User: How can an antibody grip a mostly helical site that mixes exposed aromatic rings with many charged side chains, most of them acidic? The target is a DUF4375 domain-containing protein from Bacillales.

Target: MALVTMKQAEFDALSDERLGWACVESTLLGIRGKDAAAKTQVIANLNRSQQALCMFRVFYDHAKNSASEYYSWVAYLLQMPGYWAGVVGGLRFFDDQSMMQLLEETKQIIEERNSRLHIQMEAASFKDLEEDNELSHAVNRLYERFQEMVPASLKRISSFIRTNHQDFVVLEK

Starting Fv: VH: QITLKESGPTLVKPTQTLTLTCTFSGFDLYGAEVQVSWIRQPPGKALEWLASIYFPDRKYYNPSLKSRLTVTKDTSKNQVVLTMTNMDPVDTATYYCARMYKSKDIYWGQGTLVTVSS VL: DIQMTQSPSSLSTSVGDRVTITCRASQDVRKYLAWYQQKPGKAPKLLIYDAKNLFSGVASRFSGSGSGTDFTFTISSLQPEDVATYFCQQNRIREWTFGQGTKLEIK

The two are predicted to dock like this:
């Protein structure tokens, strides 16, 4: 299991968001564009700390871009075997209760609507938000809460990395 | 600036497999709601959609051609690849790749003519 | 499967004339309809997206209207450079479909 090599000065200077990304960048870029089974196998071979961080970044780096991408990405995670459980497990690992609650609320809204309308999760797209005002209002409120929580989530992760750096990096002078 | 360029063989024999590559710049497939599509146009005929690939890994195919089509991507190379099996002279067409963000910004490559003959 | 039917299939008219082309979808496509111009040997050029919106750099004489199943494309005053084939395309669903085209010529 390969750790990222990083100079001590770089490690100390990185922001909360950049530190988390730097720890998993090579892993996440290496699996980008591969099928779900290959991605799952690569992540499964990481240590627990790396797994939790990778799953958080898988969620965060897509969800952060807009309300429509938050919606579309959560719907994608819900339809994929193990991805949802991995993201929730990562949040639990970092003890991020607020973000876990937000994701559960998002899941319930999507699943209740899809059940009521007889829609498959695979059909989710930004067009749902353009065609359904009730959904759009709900998703916009969830996304606003997501944006408000993000700084605390990133700080929680960066604090964990700085306290447990040996799980993530090999530091050099 | 968004650009797309199709590359691959211009002549293919019947029964062979066609492999076309779309190389793009000015965007990536990492963001949600971005798609790359393959479309063909036989000489003098209407456009026909073949396949689309979305981030993260969603793929859709023209139902009449689905058994013959595979679309894949390599985001590290900014490439989307179309494979079409069992080529026939009726598949002679100009093949385009195109990028769409949601339902709006649609940009086309220049196209590449593929002729299928013995 | 959503079929797109254009009318007319060809049109011959004079410079300065108003040109109207219609497109009918077999199912409701909401606003998700595009209009393209294609000249011989060239890739399609997007003119109108989401039924009514002019794409960047497109001349203001081009316009689109409609929603649902019935759509209209208009050239307010035909110019010589507008000789081309025009296509509609729906993208409401994953399977894109195109109209058969309208060939526009000048008398």
């Amino acid at each position: 299991m390969a750790l990222v090599t990083m100079k001590q000065a770089e490690f100390d200077a990185l922001s909360d968001e950049r530190l988390g990304w730097a720890c998993v960048e090579s892993t996440l870029l290496g699996i980008r564009g591969k099928d779900a089974a290959a991605k799952t196998q690569v992540i499964a071979n990481l240590n627990r700390s790396q797994q939790a961080l990778c799953m958080f970044r898988v969620f965060y780096d897509h969800a952060k871009n807009s309300a429509s991408e938050y919606y579309s990405w959560v719907a994608y995670l819900l339809q994929m075997p193990g991805y949802w459980a991995g993201v929730v497990g990562g949040l639990r690992f970092f003890d991020d209760q607020s973000m876990m609650q937000l994701l559960e609320e998002t899941k319930q809204i999507i699943e209740e609507r899809n059940s009521r309308l007889h829609i498959q999760m695979e059909a989710a797209s930004f067009k749902d938000l353009e065609e359904d005002n009730e959904l759009s209002h709900a998703v916009n409120r969830l996304y606003e809460r997501f944006q408000e929580m993000v700084p605390a989530s990133l700080k929680r992760i960066s604090s964990f990395i700085r306290t447990n750096h040996q799980d993530f990096v090999v530091l050099e002078k | 600036q968004i650009t797309l360029k199709e590359s691959g063989p211009t002549l293919v024999k019947p029964t062979q497999t066609l492999t076309l590559t779309c190389t793009f710049s000015g965007f990536d497939l990492y963001g949600a709601e971005v798609q790359v599509s393959w479309i063909r146009q036989p000489p003098g005929k209407a456009l026909e959609w073949l396949a689309s690939i979305y981030f993260p890994d969603r793929k859709y195919y023209n139902p009449s051609l689905k058994s013959r089509l595979t679309v894949t991507k390599d985001t590290s190379k900014n490439q989307v690849v179309l494979t079409m099996t069992n080529m026939d002279p009726v598949d002679t067409a100009t093949y385009y790749c195109a990028r769409m963000y949601k339902s709006k910004d649609i940009y086309w490559g220049q196209g590449t003519l593929v002729t299928v003959s013995s | 499967d959503i079929q797109m039917t254009q009318s007319p299939s060809s049109l011959s008219t004079s410079v300065g004339d108003r040109v109207t082309i219609t497109c009918r979808a077999s199912q409701d496509v909401r606003k998700y309809l595009a209009w393209y111009q294609q000249k011989p040997g060239k890739a399609p050029k997007l003119l109108i997206y989401d039924a009514k919106n002019l794409f960047s750099g497109v001349a203001s004489r081009f316009s689109g209207s409609g929603s649902g199943t019935d759509f209209t494309f208009t050239i307010s005053s035909l110019q010589p450079e507008d000789v081309a084939t025009y296509f509609c395309q729906q993208n409401r669903i994953r399977e894109w479909t195109f109209g058969q085209g309208t060939k526009l010529e000048i008398k």

Expert: It must cover the rings while finding partners for the polar groups it buries. Every structure and outcome here is a model's prediction, not a measurement. Numbering is sequential along each chain, and antibody residues are marked VH or VL.

User: What does VH F55Y do?

Expert: It is predicted to boost binding and becomes the working design. In CDR-H2, VH Phe55 rests against target His62 and Trp73. Tyrosine keeps both contacts, reaches target Arg32 and Gly33, and hydrogen-bonds to His62. The hydroxyl probably adds a polar anchor without sacrificing ring packing.

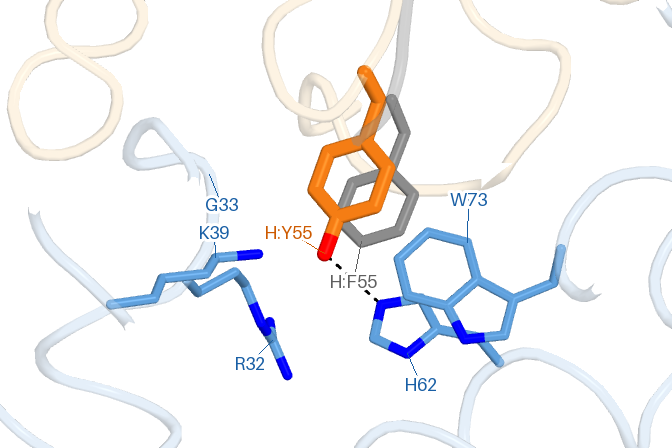
VH F55Y, with the old side chain gray, the new one orange, and target residues including His62 and Trp73 blue. Each close-up shows one of several predicted models, with close polar atoms joined by dashes; the text counts only contacts that most of the models share.

User: And VH E33V+P56Y+D57M?

Expert: This variant ranks far worse. Beforehand, VH Glu33 in CDR-H1 hydrogen-bonds to target Ser72 and the Phe126 backbone, VH Pro56 meets target Trp73 and Tyr76, and VH Asp57 touches target Asp35. The mutant cannot be placed reliably, and no single mutation can be blamed.

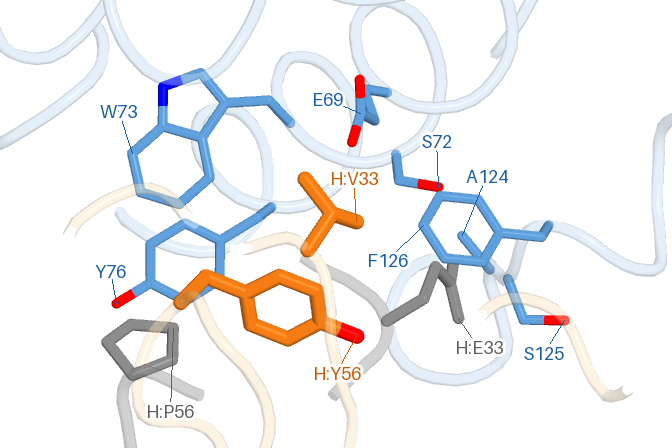
VH P56Y+E33V near target Ser72, Tyr76 and Phe126.

User: What about VH Y101F?

Expert: It scores about level and is not kept. This CDR-H3 tyrosine only grazes target Glu69, and phenylalanine makes no lasting contact, so the hydroxyl seems to contribute little here.

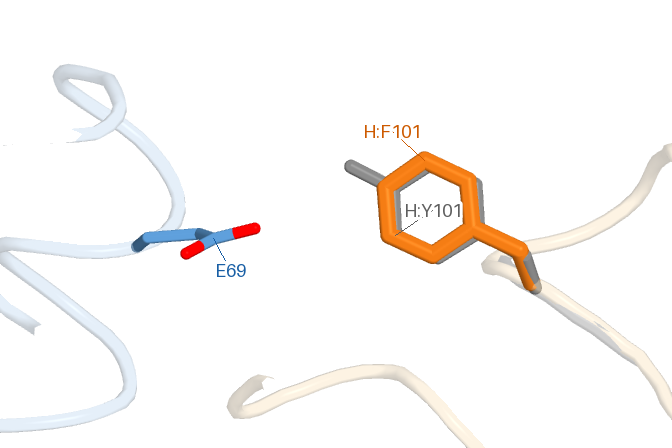
VH Y101F beside target Glu69.

User: How does VH Y60K fare?

Expert: It scores below the working design. The CDR-H2 tyrosine hydrogen-bonds to the backbone of target Glu122, whereas lysine finds no steady partner. A nearby acid apparently does not guarantee a salt bridge.

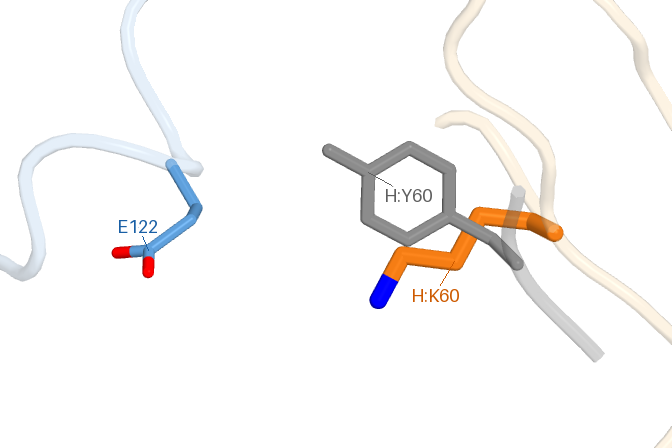
VH Y60K beside target Glu122.

User: And VH P56Q?

Expert: It is predicted to diminish binding. Glutamine retains proline's contact with target Tyr76 but loses Trp73, and VH Tyr55 loses its hydrogen bond to target His62. Proline's rigidity may hold this loop in position.

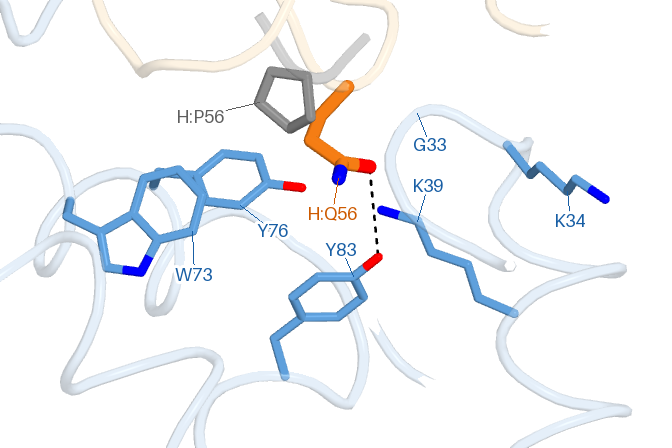
VH P56Q near target Trp73 and Tyr76.

User: What of VH E33Y+S103Q with VL N91D?

Expert: By the model, this variant is far less likely to bind. It replaces the hydrogen-bonding VH Glu33, VH Ser103, which brushes target Phe126, and VL Asn91, whose backbone bonds to target Lys127. No trustworthy complex emerges, leaving the cause unresolved.

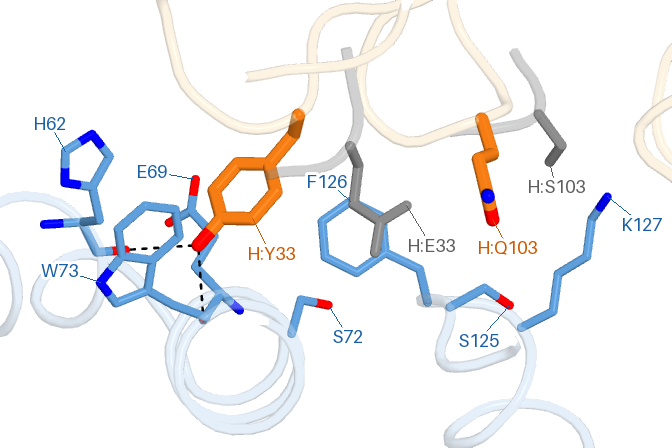
VH E33Y+S103Q near target Ser72, Phe126 and Lys127.

User: What happens with VL Y32K?

Expert: It ranks worse. The CDR-L1 tyrosine lies against target Lys127 and Glu131 and hydrogen-bonds to Glu130. Lysine offers only a salt bridge to Glu130, which probably cannot repay the lost packing.

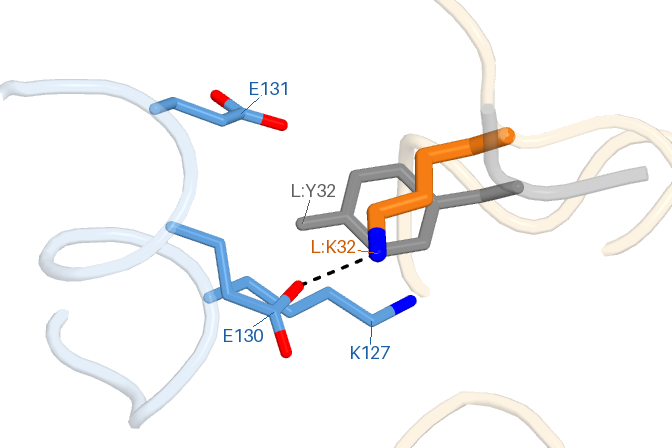
VL Y32K with target Lys127, Glu130 and Glu131.

User: And VH Y55S?

Expert: Predicted binding diminishes. Serine scarcely reaches target His62 and gives up tyrosine's contacts with Arg32, Gly33 and Trp73. A hydroxyl seems insufficient without the ring that carries it into place.

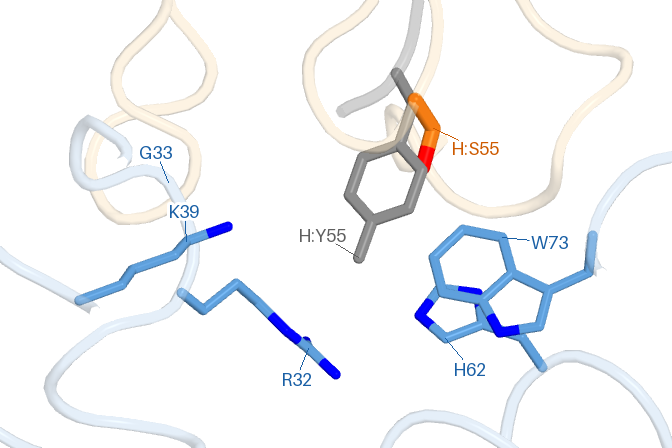
VH Y55S near target Arg32, His62 and Trp73.

User: How about VH D57E?

Expert: It scores far below the working design. Glutamate leaves target Asp35 and merely skims Gly33, Lys39 and Tyr76. Framework VH Lys73 loses its hold on target Gly33, and VH Glu33 its bond to target Phe126. The extra length may unsettle the fit, although the charge is unchanged.

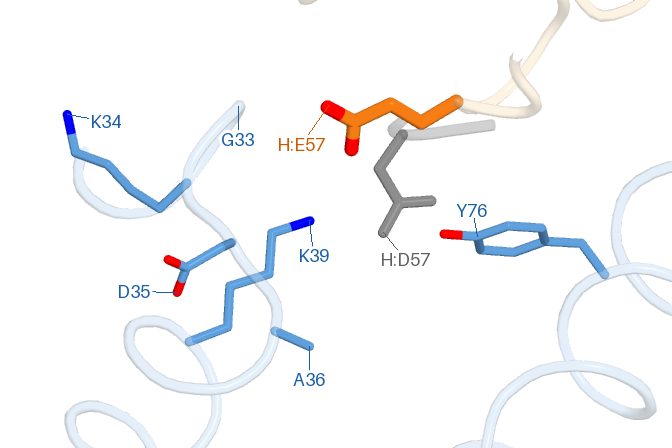
VH D57E near target Gly33, Asp35 and Lys39.

User: What does VH Y55K do?

Expert: It makes binding less likely, by the model. Lysine abandons tyrosine's partners for target Tyr76 and the Ser72 backbone, and the antibody shifts. This again suggests that the patch around target His62 and Trp73 prefers a ring.

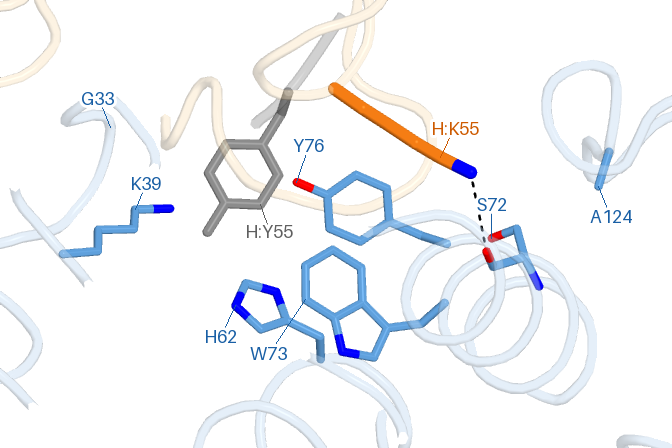
VH Y55K with target His62, Ser72, Trp73 and Tyr76.

User: And VH D57N?

Expert: This one ranks worse. Asparagine still touches target Asp35 and adds Lys34. Removing a negative charge beside an acid might be expected to help, so the contacts do not explain the result.

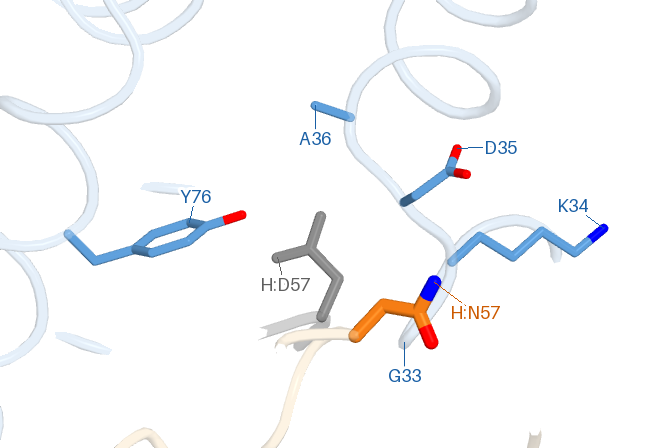
VH D57N near target Lys34 and Asp35.

User: What about VH V34L?

Expert: It scores above the working design and is carried forward alongside VH F55Y. Neither side chain steadily touches the target, but nearby VH Ala32 gains a backbone hydrogen bond to target Glu69 and contact with Ser72. Leucine may reshape CDR-H1 from within.

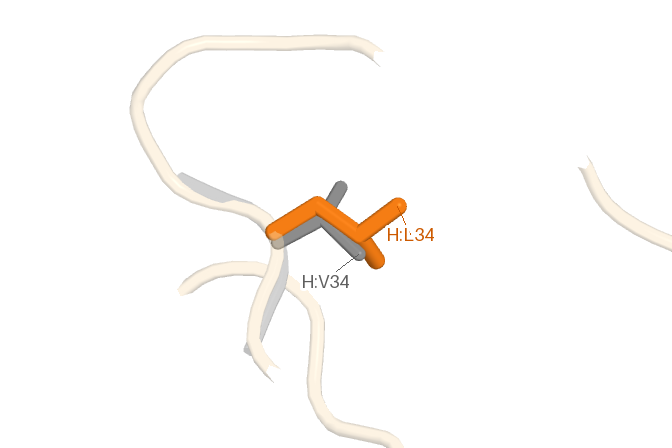
VH V34L, with no target residue close enough to draw.

User: How does VH P56Q+D57N+S103V compare?

Expert: It ranks worse than the updated working design. VH Gln56 gains a backbone hydrogen bond to target Tyr76 but loses proline's contacts with Gly33 and Trp73. VH Asn57 removes the like-charge pairing with target Asp35 yet hardly touches it, and VH Val103 only brushes target Phe126, where serine now packs. Lost packing may outweigh a new salt bridge from VH Lys104 to target Glu130, though each mutation's share is unclear.

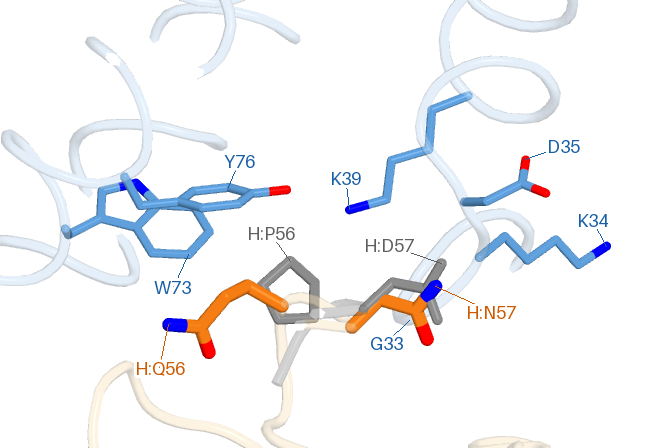
VH P56Q+D57N near target Asp35, Trp73 and Tyr76.

User: And VH E33D+Y54D with VL R92Y?

Expert: Together they are predicted to boost binding, and all are kept. VH Asp33 still bonds to target Ser72 and touches Phe126, but loses the bond to the Phe126 backbone and sits near the like-charged Glu69. VH position 54 has no stable contact before or after. In CDR-L3, VL Tyr92 keeps its backbone bond to target Lys127 but forfeits arginine's salt bridge to Glu131. Meanwhile, VH Lys104 pairs with target Glu130 and VL Tyr32 bonds to target Glu131. These gains may outweigh the losses, but no mutation can be credited alone.

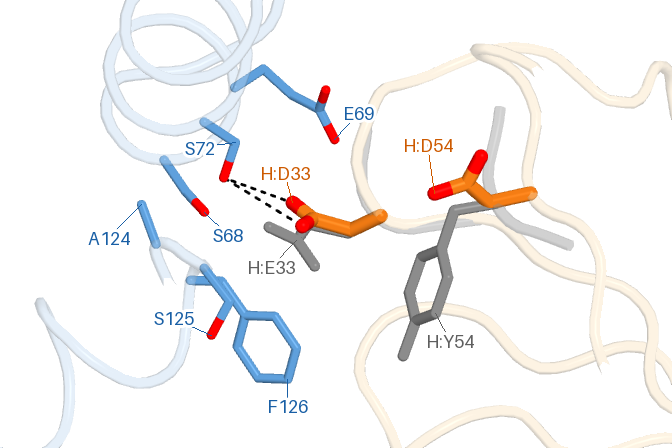
VH E33D+Y54D near target Glu69, Ser72 and Phe126.

User: Which design is best overall?

Expert: VH E33D+V34L+Y54D+F55Y with VL R92Y, which ranks far better than the start and has a confidently predicted interface.

Final Fv: VH: QITLKESGPTLVKPTQTLTLTCTFSGFDLYGADLQVSWIRQPPGKALEWLASIDYPDRKYYNPSLKSRLTVTKDTSKNQVVLTMTNMDPVDTATYYCARMYKSKDIYWGQGTLVTVSS VL: DIQMTQSPSSLSTSVGDRVTITCRASQDVRKYLAWYQQKPGKAPKLLIYDAKNLFSGVASRFSGSGSGTDFTFTISSLQPEDVATYFCQQNYIREWTFGQGTKLEIK

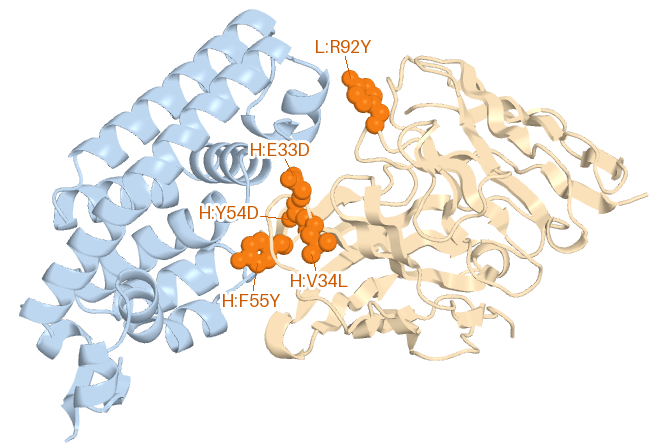
The final complex, with the target pale blue, the binder pale orange and mutated side chains as orange spheres.

User: What does this target want from a binder?

Expert: The predictions favor tyrosines that both pack and hydrogen-bond: VH Tyr55 at target His62 and Trp73, and VL Tyr32 at target Lys127, Glu130 and Glu131. They also favor VH Pro56 against target Tyr76, VH Leu34 behind the interface, and VH Asp57 despite its acidic neighbor.

In the final model, VH Asp33 bonds to target Ser72, while VH Lys104, VL Lys31 and VL Arg30 pair with the target's Glu130 and Glu131 patch, though no variant tests these residues alone.

The predictions argue against trading contact tyrosines for lysine, shrinking VH Tyr55 to serine, replacing VH Pro56 with glutamine, or making even conservative changes to VH Asp57.